# A nanobody against a signal recognition particle protein

The starting design is a nanobody (VHH) that lies across a helical surface of its target, a Hyphomicrobiales protein annotated as signal recognition particle.

Target sequence: MNRILAIGLCLLASGPALAWDEAQRNTLARSLATLLASEAACELSYSQDAIRLFIDKQVPANDMQFPTELTNSLFFRAEELKEMSASQKTAHCHQIERIARSYSFIK

Starting nanobody: QVQLQESGGGLVQAGSSLRLACAATGSISRSIVLGWYRQAPGKQRGMVAIISYDGRTKYADSVKGRFTISRDNAKNTVYLQMNSLKPEDTATYYCHAVRLYLEDVTVRREEYWGQGTQVTVSS

The two are predicted to dock like this:
């Protein structure tokens, strides 16, 4: 069975500052969808102000495809998270907490 | 303002096939995910299969390779082809429609359920 529990930690790992493009948008949107779906799955409570700041810093204000890609990903990620074994959930939520703390979603 | 009507359930012997259908009527968003959930007596309701408007699917491990979900977007109908049925597949099968969306940065959920159709698989 696939043990892919890690979230793409390096949301902008594609080299020097390039123009915002579809691949970077989709990678960020899917990573954020995993983080948001994991809030309930890992019994966390995120700061809404921190989420807003994260989006403001990373997503151009005029990119209306980012919210679309984010919402399209949310439900499938939530259902995928329910299928984790206890060990997979422990590893996943440990990594989620580290990522969420790095973005100040949690203390 | 989405209504879901299931059909196709029944009593069959192990090894048989059934096809469930669910017609969705009302205001159907292109971001809606349609699916089938099931609940056996004494168990929690669980996902069987889900399908997005553009055809992305996910299945419970227990039904992979035996069940196939599909949807006809023109008719807003979702189907579940159930092959090689086993007694443990006995349950009430519910059609489900769900849309997650953001209001600002808050995740919101719009969700609808059918009334359910019984599938009983005898050994």
């Amino acid at each position: 069975m696939n043990r892919i529990l890690a979230i793409g930690l390096c949301l902008l790992a594609s080299g020097p500052a390039l123009a915002w493009d579809e691949a970077q948008r989709n990678t960020l949107a899917r990573s954020l969808a995993t983080l948001l779906a994991s809030e309930a799955a890992c019994e966390l409570s995120y700061s809404q102000d921190a989420i807003r700041l994260f989006i403001d810093k990373q997503v151009p204000a005029n990119d209306m495809q980012f919210p679309t890609e984010l919402t399209n990903s949310l439900f499938f990620r939530a259902e995928e998270l329910k299928e984790m074994s206890a060990s997979q959930k422990t590893a996943h939520c440990h990594q989620i907490e580290r990522i969420a703390r790095s973005y100040s979603f949690i203390k | 303002q989405v209504q879901l009507q299931e059909s196709g359930g029944g009593l069959v012997q192990a090894g048989s096939s059934l096809r469930l259908a669910c017609a969705a009527t009302g205001s159907i968003s292109r971001s809606i995910v349609l699916g089938w959930y099931r609940q056996a007596p004494g168990k929690q309701r669980g996902m069987v299969a889900i399908i997005s408007y553009d055809g992305r699917t996910k299945y419970a491990d227990s039904v992979k390779g035996r069940f196939t979900i599909s949807r006809d977007n023109a008719k807003n109908t979702v189907y579940l082809q159930m092959n090689s049925l086993k007694p443990e597949d006995t349950a009430t099968y519910y059609c489900h429609a769900v849309r997650l969306y953001l209001e600002d940065v808050t995740v919101r959920r719009e969700e609808y359920w059918g009334q359910g159709t019984q599938v009983t698989v005898s050994s």

All structures and effects on binding described here are computed predictions, not measurements. Numbering is sequential along each chain and follows no antibody scheme.

All three binding loops take part. Binder Val33 in CDR1 and Ile50 in CDR2 rest against target Phe75 and Phe76, while binder Ser52, Arg56 and Lys58 gather around Phe76. CDR3 lays hydrophobic side chains along target Phe75, Leu74 and Leu70, then reaches a second patch, where binder Val105 meets target Gln48, Ile51 and Arg52. Each variant is compared with the reference, the best design up to that point.

## CDR3 and the phenylalanine pair

What happens when T57G in CDR2 is combined with L102S and V105Q in CDR3?

Result: The variant scores far below the starting design, which remains the reference. Binder Leu102 covers target Leu70, and binder Val105 sits against target Ile51 and its neighbors, so polar replacements probably sacrifice hydrophobic packing. The model cannot place the variant reliably, and the part played by T57G is unknown.

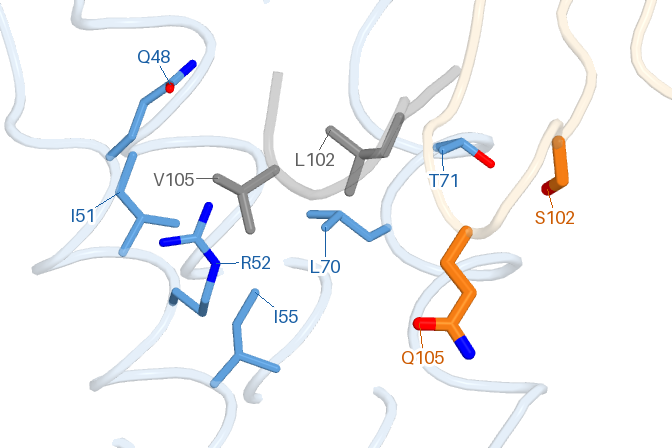
V105Q and L102S laid onto the earlier pose, with old side chains gray, new ones orange, and target residues, including Ile51 and Leu70, blue. In every panel, a dashed line is a polar contact in that particular model; the text follows the consensus of the predictions, so the two can differ.

How does V33I, in CDR1, fare?

Result: It is expected to enhance affinity and becomes the reference. Isoleucine keeps valine's contacts with target Phe75 and Phe76 and also reaches Asn72, suggesting that its extra carbon fills spare room. Hydrogen bonds appear elsewhere, from binder Arg56 to target Ser73 and from the backbone of binder Leu100 to target Thr71, although binder Asp54 now lies near the similarly charged target Glu69.

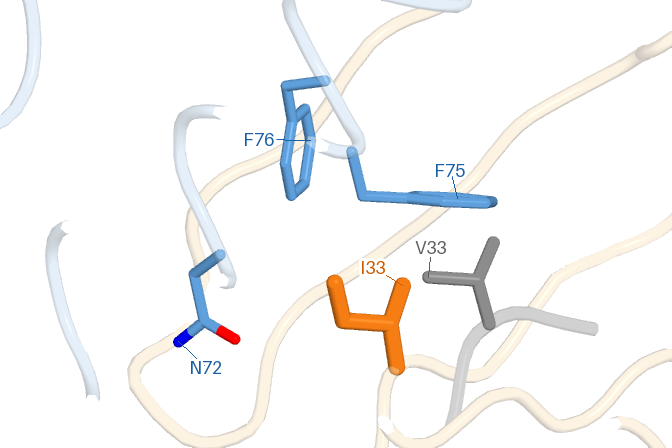
V33I with target Asn72, Phe75 and Phe76.

What does S52M do in CDR2?

Result: By the model, this variant is far less likely to bind. The binder's small serine sits directly against target Phe76, and with methionine no dependable pose emerges. Although methionine often suits aromatic neighbors, it may be too long for this space.

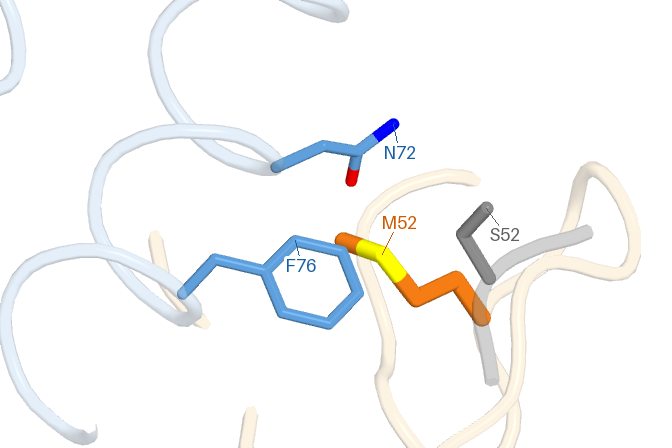
S52M with target Asn72 and Phe76.

What follows from exchanging charged residues for hydrophobic ones through R56I, K58I, D104W and R109L?

Result: The set is predicted to be severely damaging. In the reference, binder Arg56, Lys58 and Asp104 form salt bridges with target Glu69, Glu83 and Arg52, respectively, while binder Arg109 grazes target Phe75. The replacements cannot pair with charges, but the variant's placement is uncertain and no single loss can be blamed.

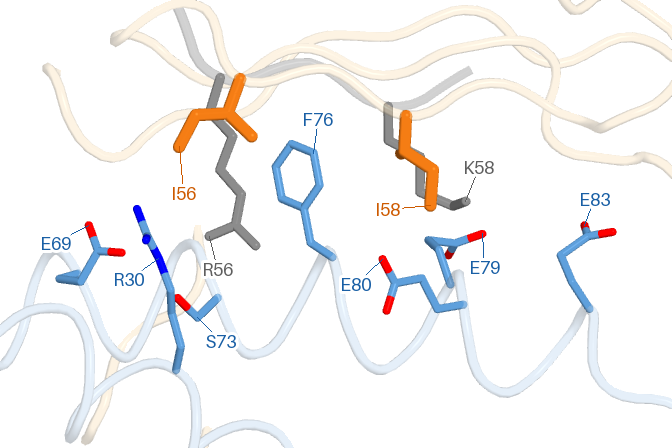
K58I and R56I with target residues including Glu69, Ser73, Phe76 and Glu83.

How do D54A, T57I and L100G compare with the reference?

Result: Together they score far below it, with no convincing bound arrangement. Alanine removes the binder's negative charge near target Glu69, but glycine strips away a leucine that contacts target Thr71, Leu74 and Phe75. Lost packing and a looser CDR3 may outweigh any electrostatic relief.

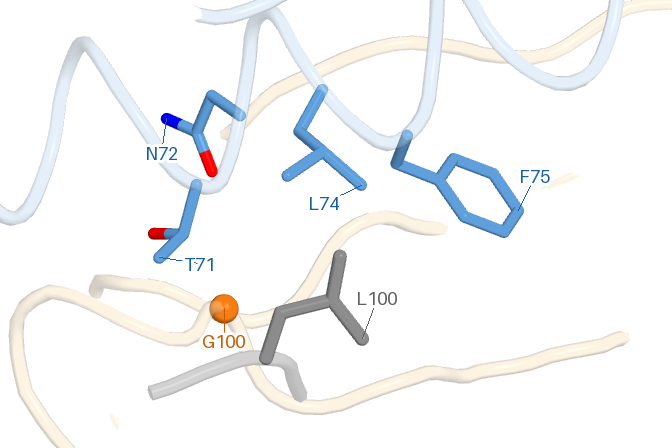
L100G laid onto the earlier pose, with target Thr71, Asn72, Leu74 and Phe75.

What is the effect of I50L in CDR2 alongside L100V, Y101F and L102Y in CDR3?

Result: The combination is expected to reduce affinity sharply. Binder Ile50 and Leu100 both meet target Phe75, and binder Leu102 fits against target Pro67, Leu70 and Thr71. The replacements remain largely hydrophobic, yet the model finds no reliable fit, suggesting that shape matters here too.

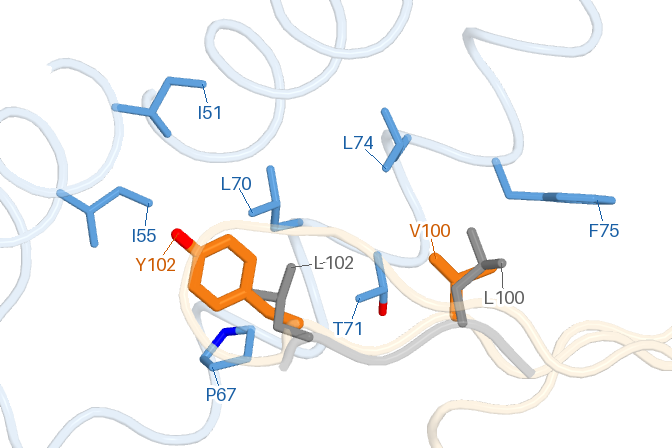
L102Y and L100V with target residues including Pro67, Leu70, Thr71 and Phe75.

## The polar rim and CDR1

Where does a variant carrying K58N, D104W and V105Q stand?

Result: It is much less likely to bind, by the model, and its pose is unresolved. The binder gives up the charges that pair with target Glu83 and Arg52, along with the valine beside target Ile51. Disruption around target Arg52 is a plausible cause, though it is not isolated.

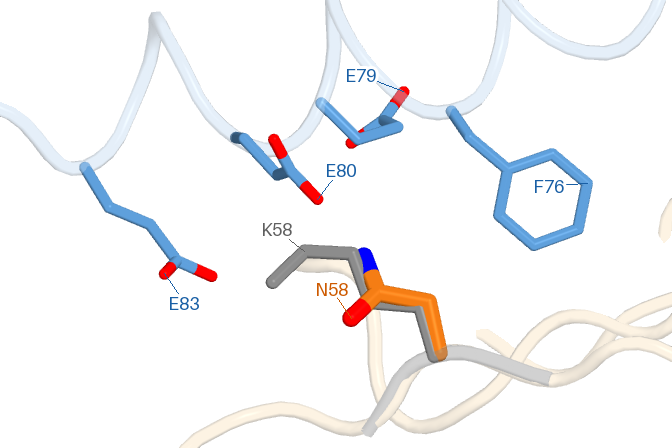
K58N laid onto the earlier pose, with target Phe76, Glu79, Glu80 and Glu83.

What comes of reversing a CDR1 charge with R30E?

Result: The substitution is predicted to be tolerated, scoring about level with the reference, and is not adopted. Neither arginine nor glutamate at this binder position makes a lasting target contact, which fits the lack of change.

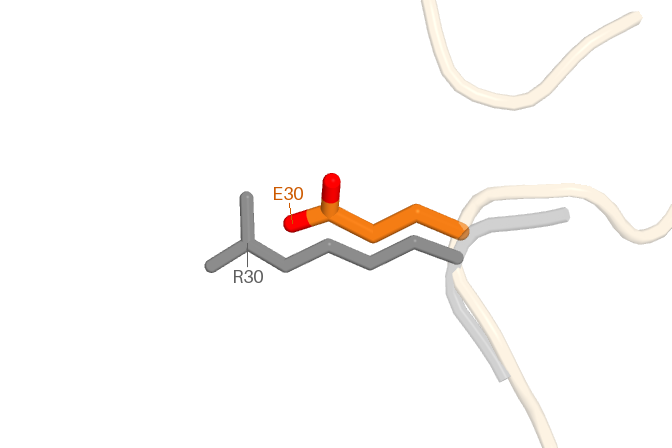
R30E, with no target residue close enough to be drawn.

How does the model respond to K58G in CDR2?

Result: The variant scores above the reference and replaces it. Lysine lies along target Phe76, Glu79 and Glu80 and forms a salt bridge with Glu83, whereas glycine only brushes Phe76. These lost contacts do not explain the gain, though removing the side chain might ease crowding.

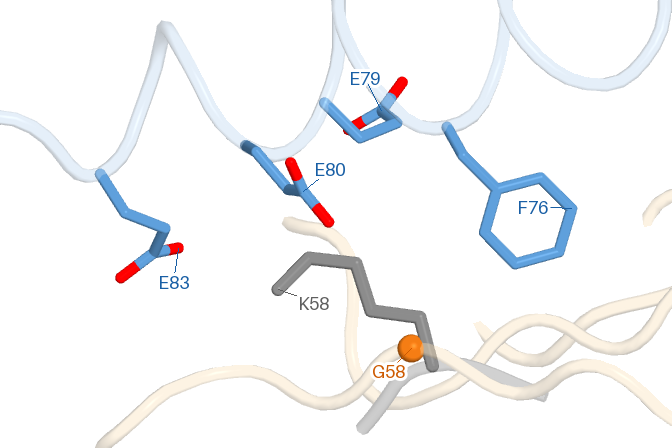
K58G with target Phe76, Glu79, Glu80 and Glu83.

What if G58K restores that lysine, together with R56S, L100E and D104R?

Result: Affinity is expected to fall steeply, and no trustworthy pose is found. L100E puts a charge where leucine meets target Phe75, D104R sets a positive charge opposite target Arg52, and R56S removes the arginine that hydrogen-bonds to target Ser73. Earlier references accommodate binder Lys58, so its return is unlikely to be the whole cause.

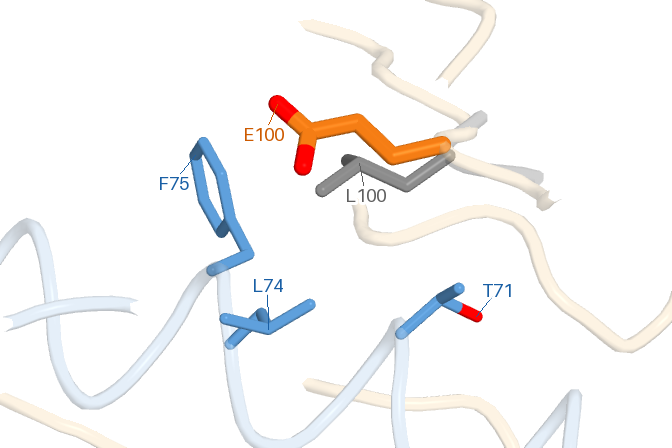
L100E laid onto the earlier pose, with target Thr71, Leu74 and Phe75.

How do S52A, D104T and V105F perform together?

Result: They score far below the reference. Binder Ala52 preserves serine's contact with target Phe76. In CDR3, however, Thr104 loses the salt bridge to target Arg52, and Phe105 touches that arginine without keeping valine's hold on target Gln48 and Ile51. The CDR3 substitutions therefore look the likelier cause.

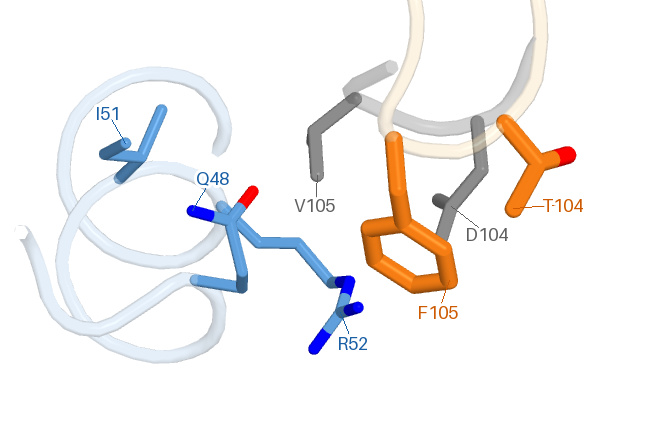
V105F and D104T with target Gln48, Ile51 and Arg52.

What do S29D, R30E and S31N in CDR1 do when joined by E111D in CDR3?

Result: The set is predicted to be advantageous, and all four are carried forward. Binder Ser31 only skims target Asn72, whereas the longer Asn31 hydrogen-bonds to target Thr68. Binder Glu30 makes glancing contacts, positions 29 and 111 stay clear of the target, and binder Leu102 regains packing against target Leu70. The hydrogen bond may help, but no variant tests it alone.

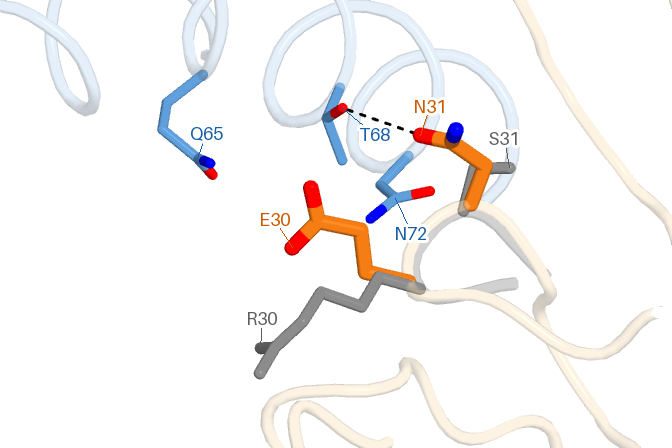
S31N and R30E with target Gln65, Thr68 and Asn72.

## The loops around target Thr71 to Phe76

What is the outcome of S52L, R56D and T57I in CDR2, with Y101L in CDR3?

Result: The model rates binding as far less likely and cannot settle on a pose. Leucine may crowd target Phe76, as proposed for methionine at the same position. Aspartate replaces an arginine that contacts target Ser73 and Phe76, and it brings negative charge near target Glu69.

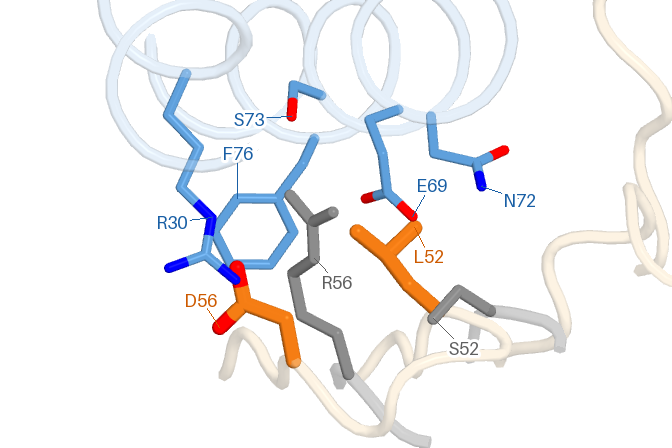
R56D and S52L with target residues including Glu69, Ser73 and Phe76.

How does I32F in CDR1 fare with Y101T and E110R in CDR3?

Result: This variant is expected to enhance affinity and becomes the reference. Binder positions 32 and 110 have no persistent target contact before or after, and threonine, like tyrosine, only grazes target Thr71. The contacts leave the gain unexplained.

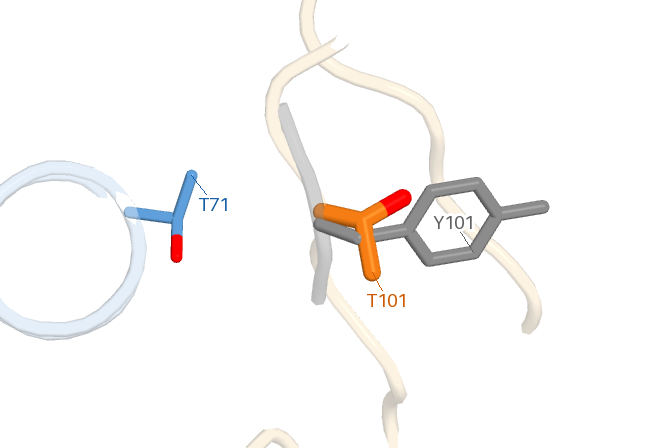
Y101T with target Thr71.

What does G58V do beside target Phe76?

Result: It is predicted to be strongly damaging, even though valine packs against the ring that glycine hardly reaches. Since the flexible lysine is accommodated in earlier references, the difficulty may be valine's branching close to the backbone. Added contact need not mean a better fit.

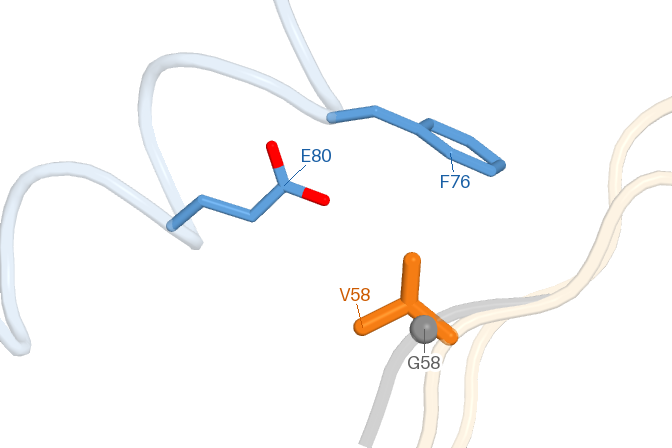
G58V with target Phe76 and Glu80.

Where do F32Y, T57I, T101I and R108K leave the design?

Result: They score about level with the reference, which is retained. Binder positions 57 and 101 still touch target Phe76 and Thr71 only lightly, and positions 32 and 108 remain without stable contacts. These peripheral sites appear to allow some variety.

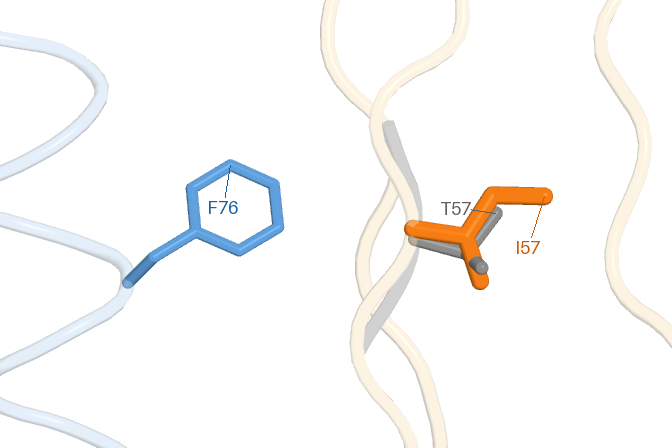
T57I with target Phe76.

What happens with L100D alone in CDR3?

Result: This substitution is expected to reduce affinity greatly, leaving no credible pose. Leucine rests on target Thr71 and Phe75, with its backbone hydrogen-bonded to Thr71. Aspartate offers little nonpolar surface and is costly to bury. A need for leucine's size and hydrophobicity would also fit the variants containing glycine, valine or glutamate here.

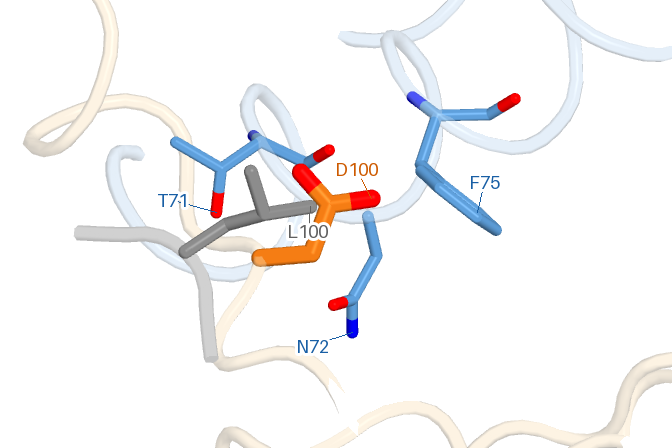
L100D laid onto the earlier pose, with target Thr71, Asn72 and Phe75.

How does I33Y in CDR1 compare with the reference?

Result: It scores far below it. Tyrosine hydrogen-bonds to target Thr71 and Asn72 but loses isoleucine's contact with Phe76. Binder Asn31 loses its bond to target Thr68, and binder Met47 its packing against target Glu79. Binder Arg109 gains a salt bridge to that glutamate but approaches the positive target Lys82. The bulky ring appears to shift the wider interface.

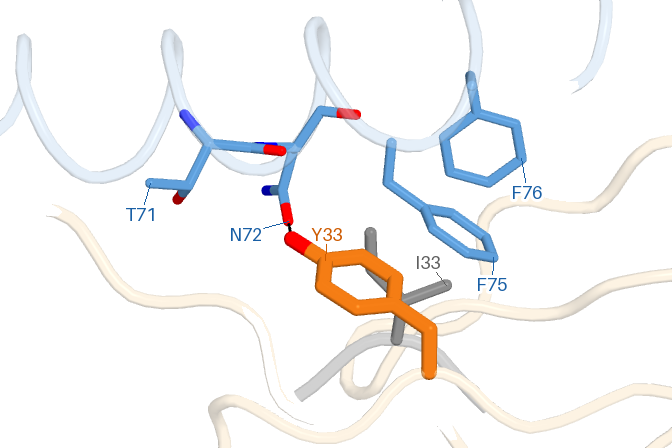
I33Y with target Thr71, Asn72, Phe75 and Phe76.

## The whole interface

The best design overall carries S29D, R30E, S31N, I32F, V33I, K58G, Y101T, E110R and E111D. It scores far above the start, and its interface is predicted with confidence.

Final nanobody: QVQLQESGGGLVQAGSSLRLACAATGSIDENFILGWYRQAPGKQRGMVAIISYDGRTGYADSVKGRFTISRDNAKNTVYLQMNSLKPEDTATYYCHAVRLTLEDVTVRRRDYWGQGTQVTVSS

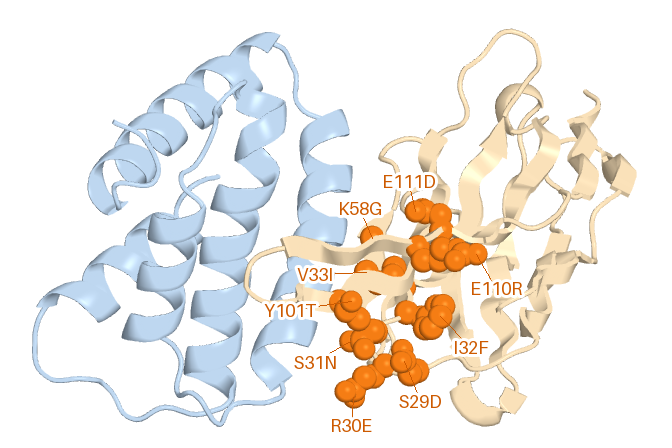
The final complex, with the target pale blue, the binder pale orange, and side chains that differ from the start as orange spheres.

The predictions favor a close aliphatic fit around target Phe75 and Phe76, supplied by binder Ile33, Ile50, Val98 and Leu100. Single substitutions give the clearest guidance: isoleucine over valine or tyrosine at binder position 33, leucine over aspartate at 100, and small residues at 52 and 58, namely serine and glycine.

Evidence from combined substitutions is less specific, but supports keeping binder Leu102 against target Pro67 and Leu70, the compact binder Val105 against target Ile51, and the acidic binder Asp104 opposite target Arg52. Around this core, binder Asn31, Tyr37 and Arg56 make modelled hydrogen bonds to target Thr68, Glu79 and Ser73, respectively.

The predictions disfavor charged or polar replacements for the hydrophobic contacts of CDR3, a long side chain at binder position 52, valine at 58, and new hydrogen bonds gained at the expense of the fit around the target's two phenylalanines.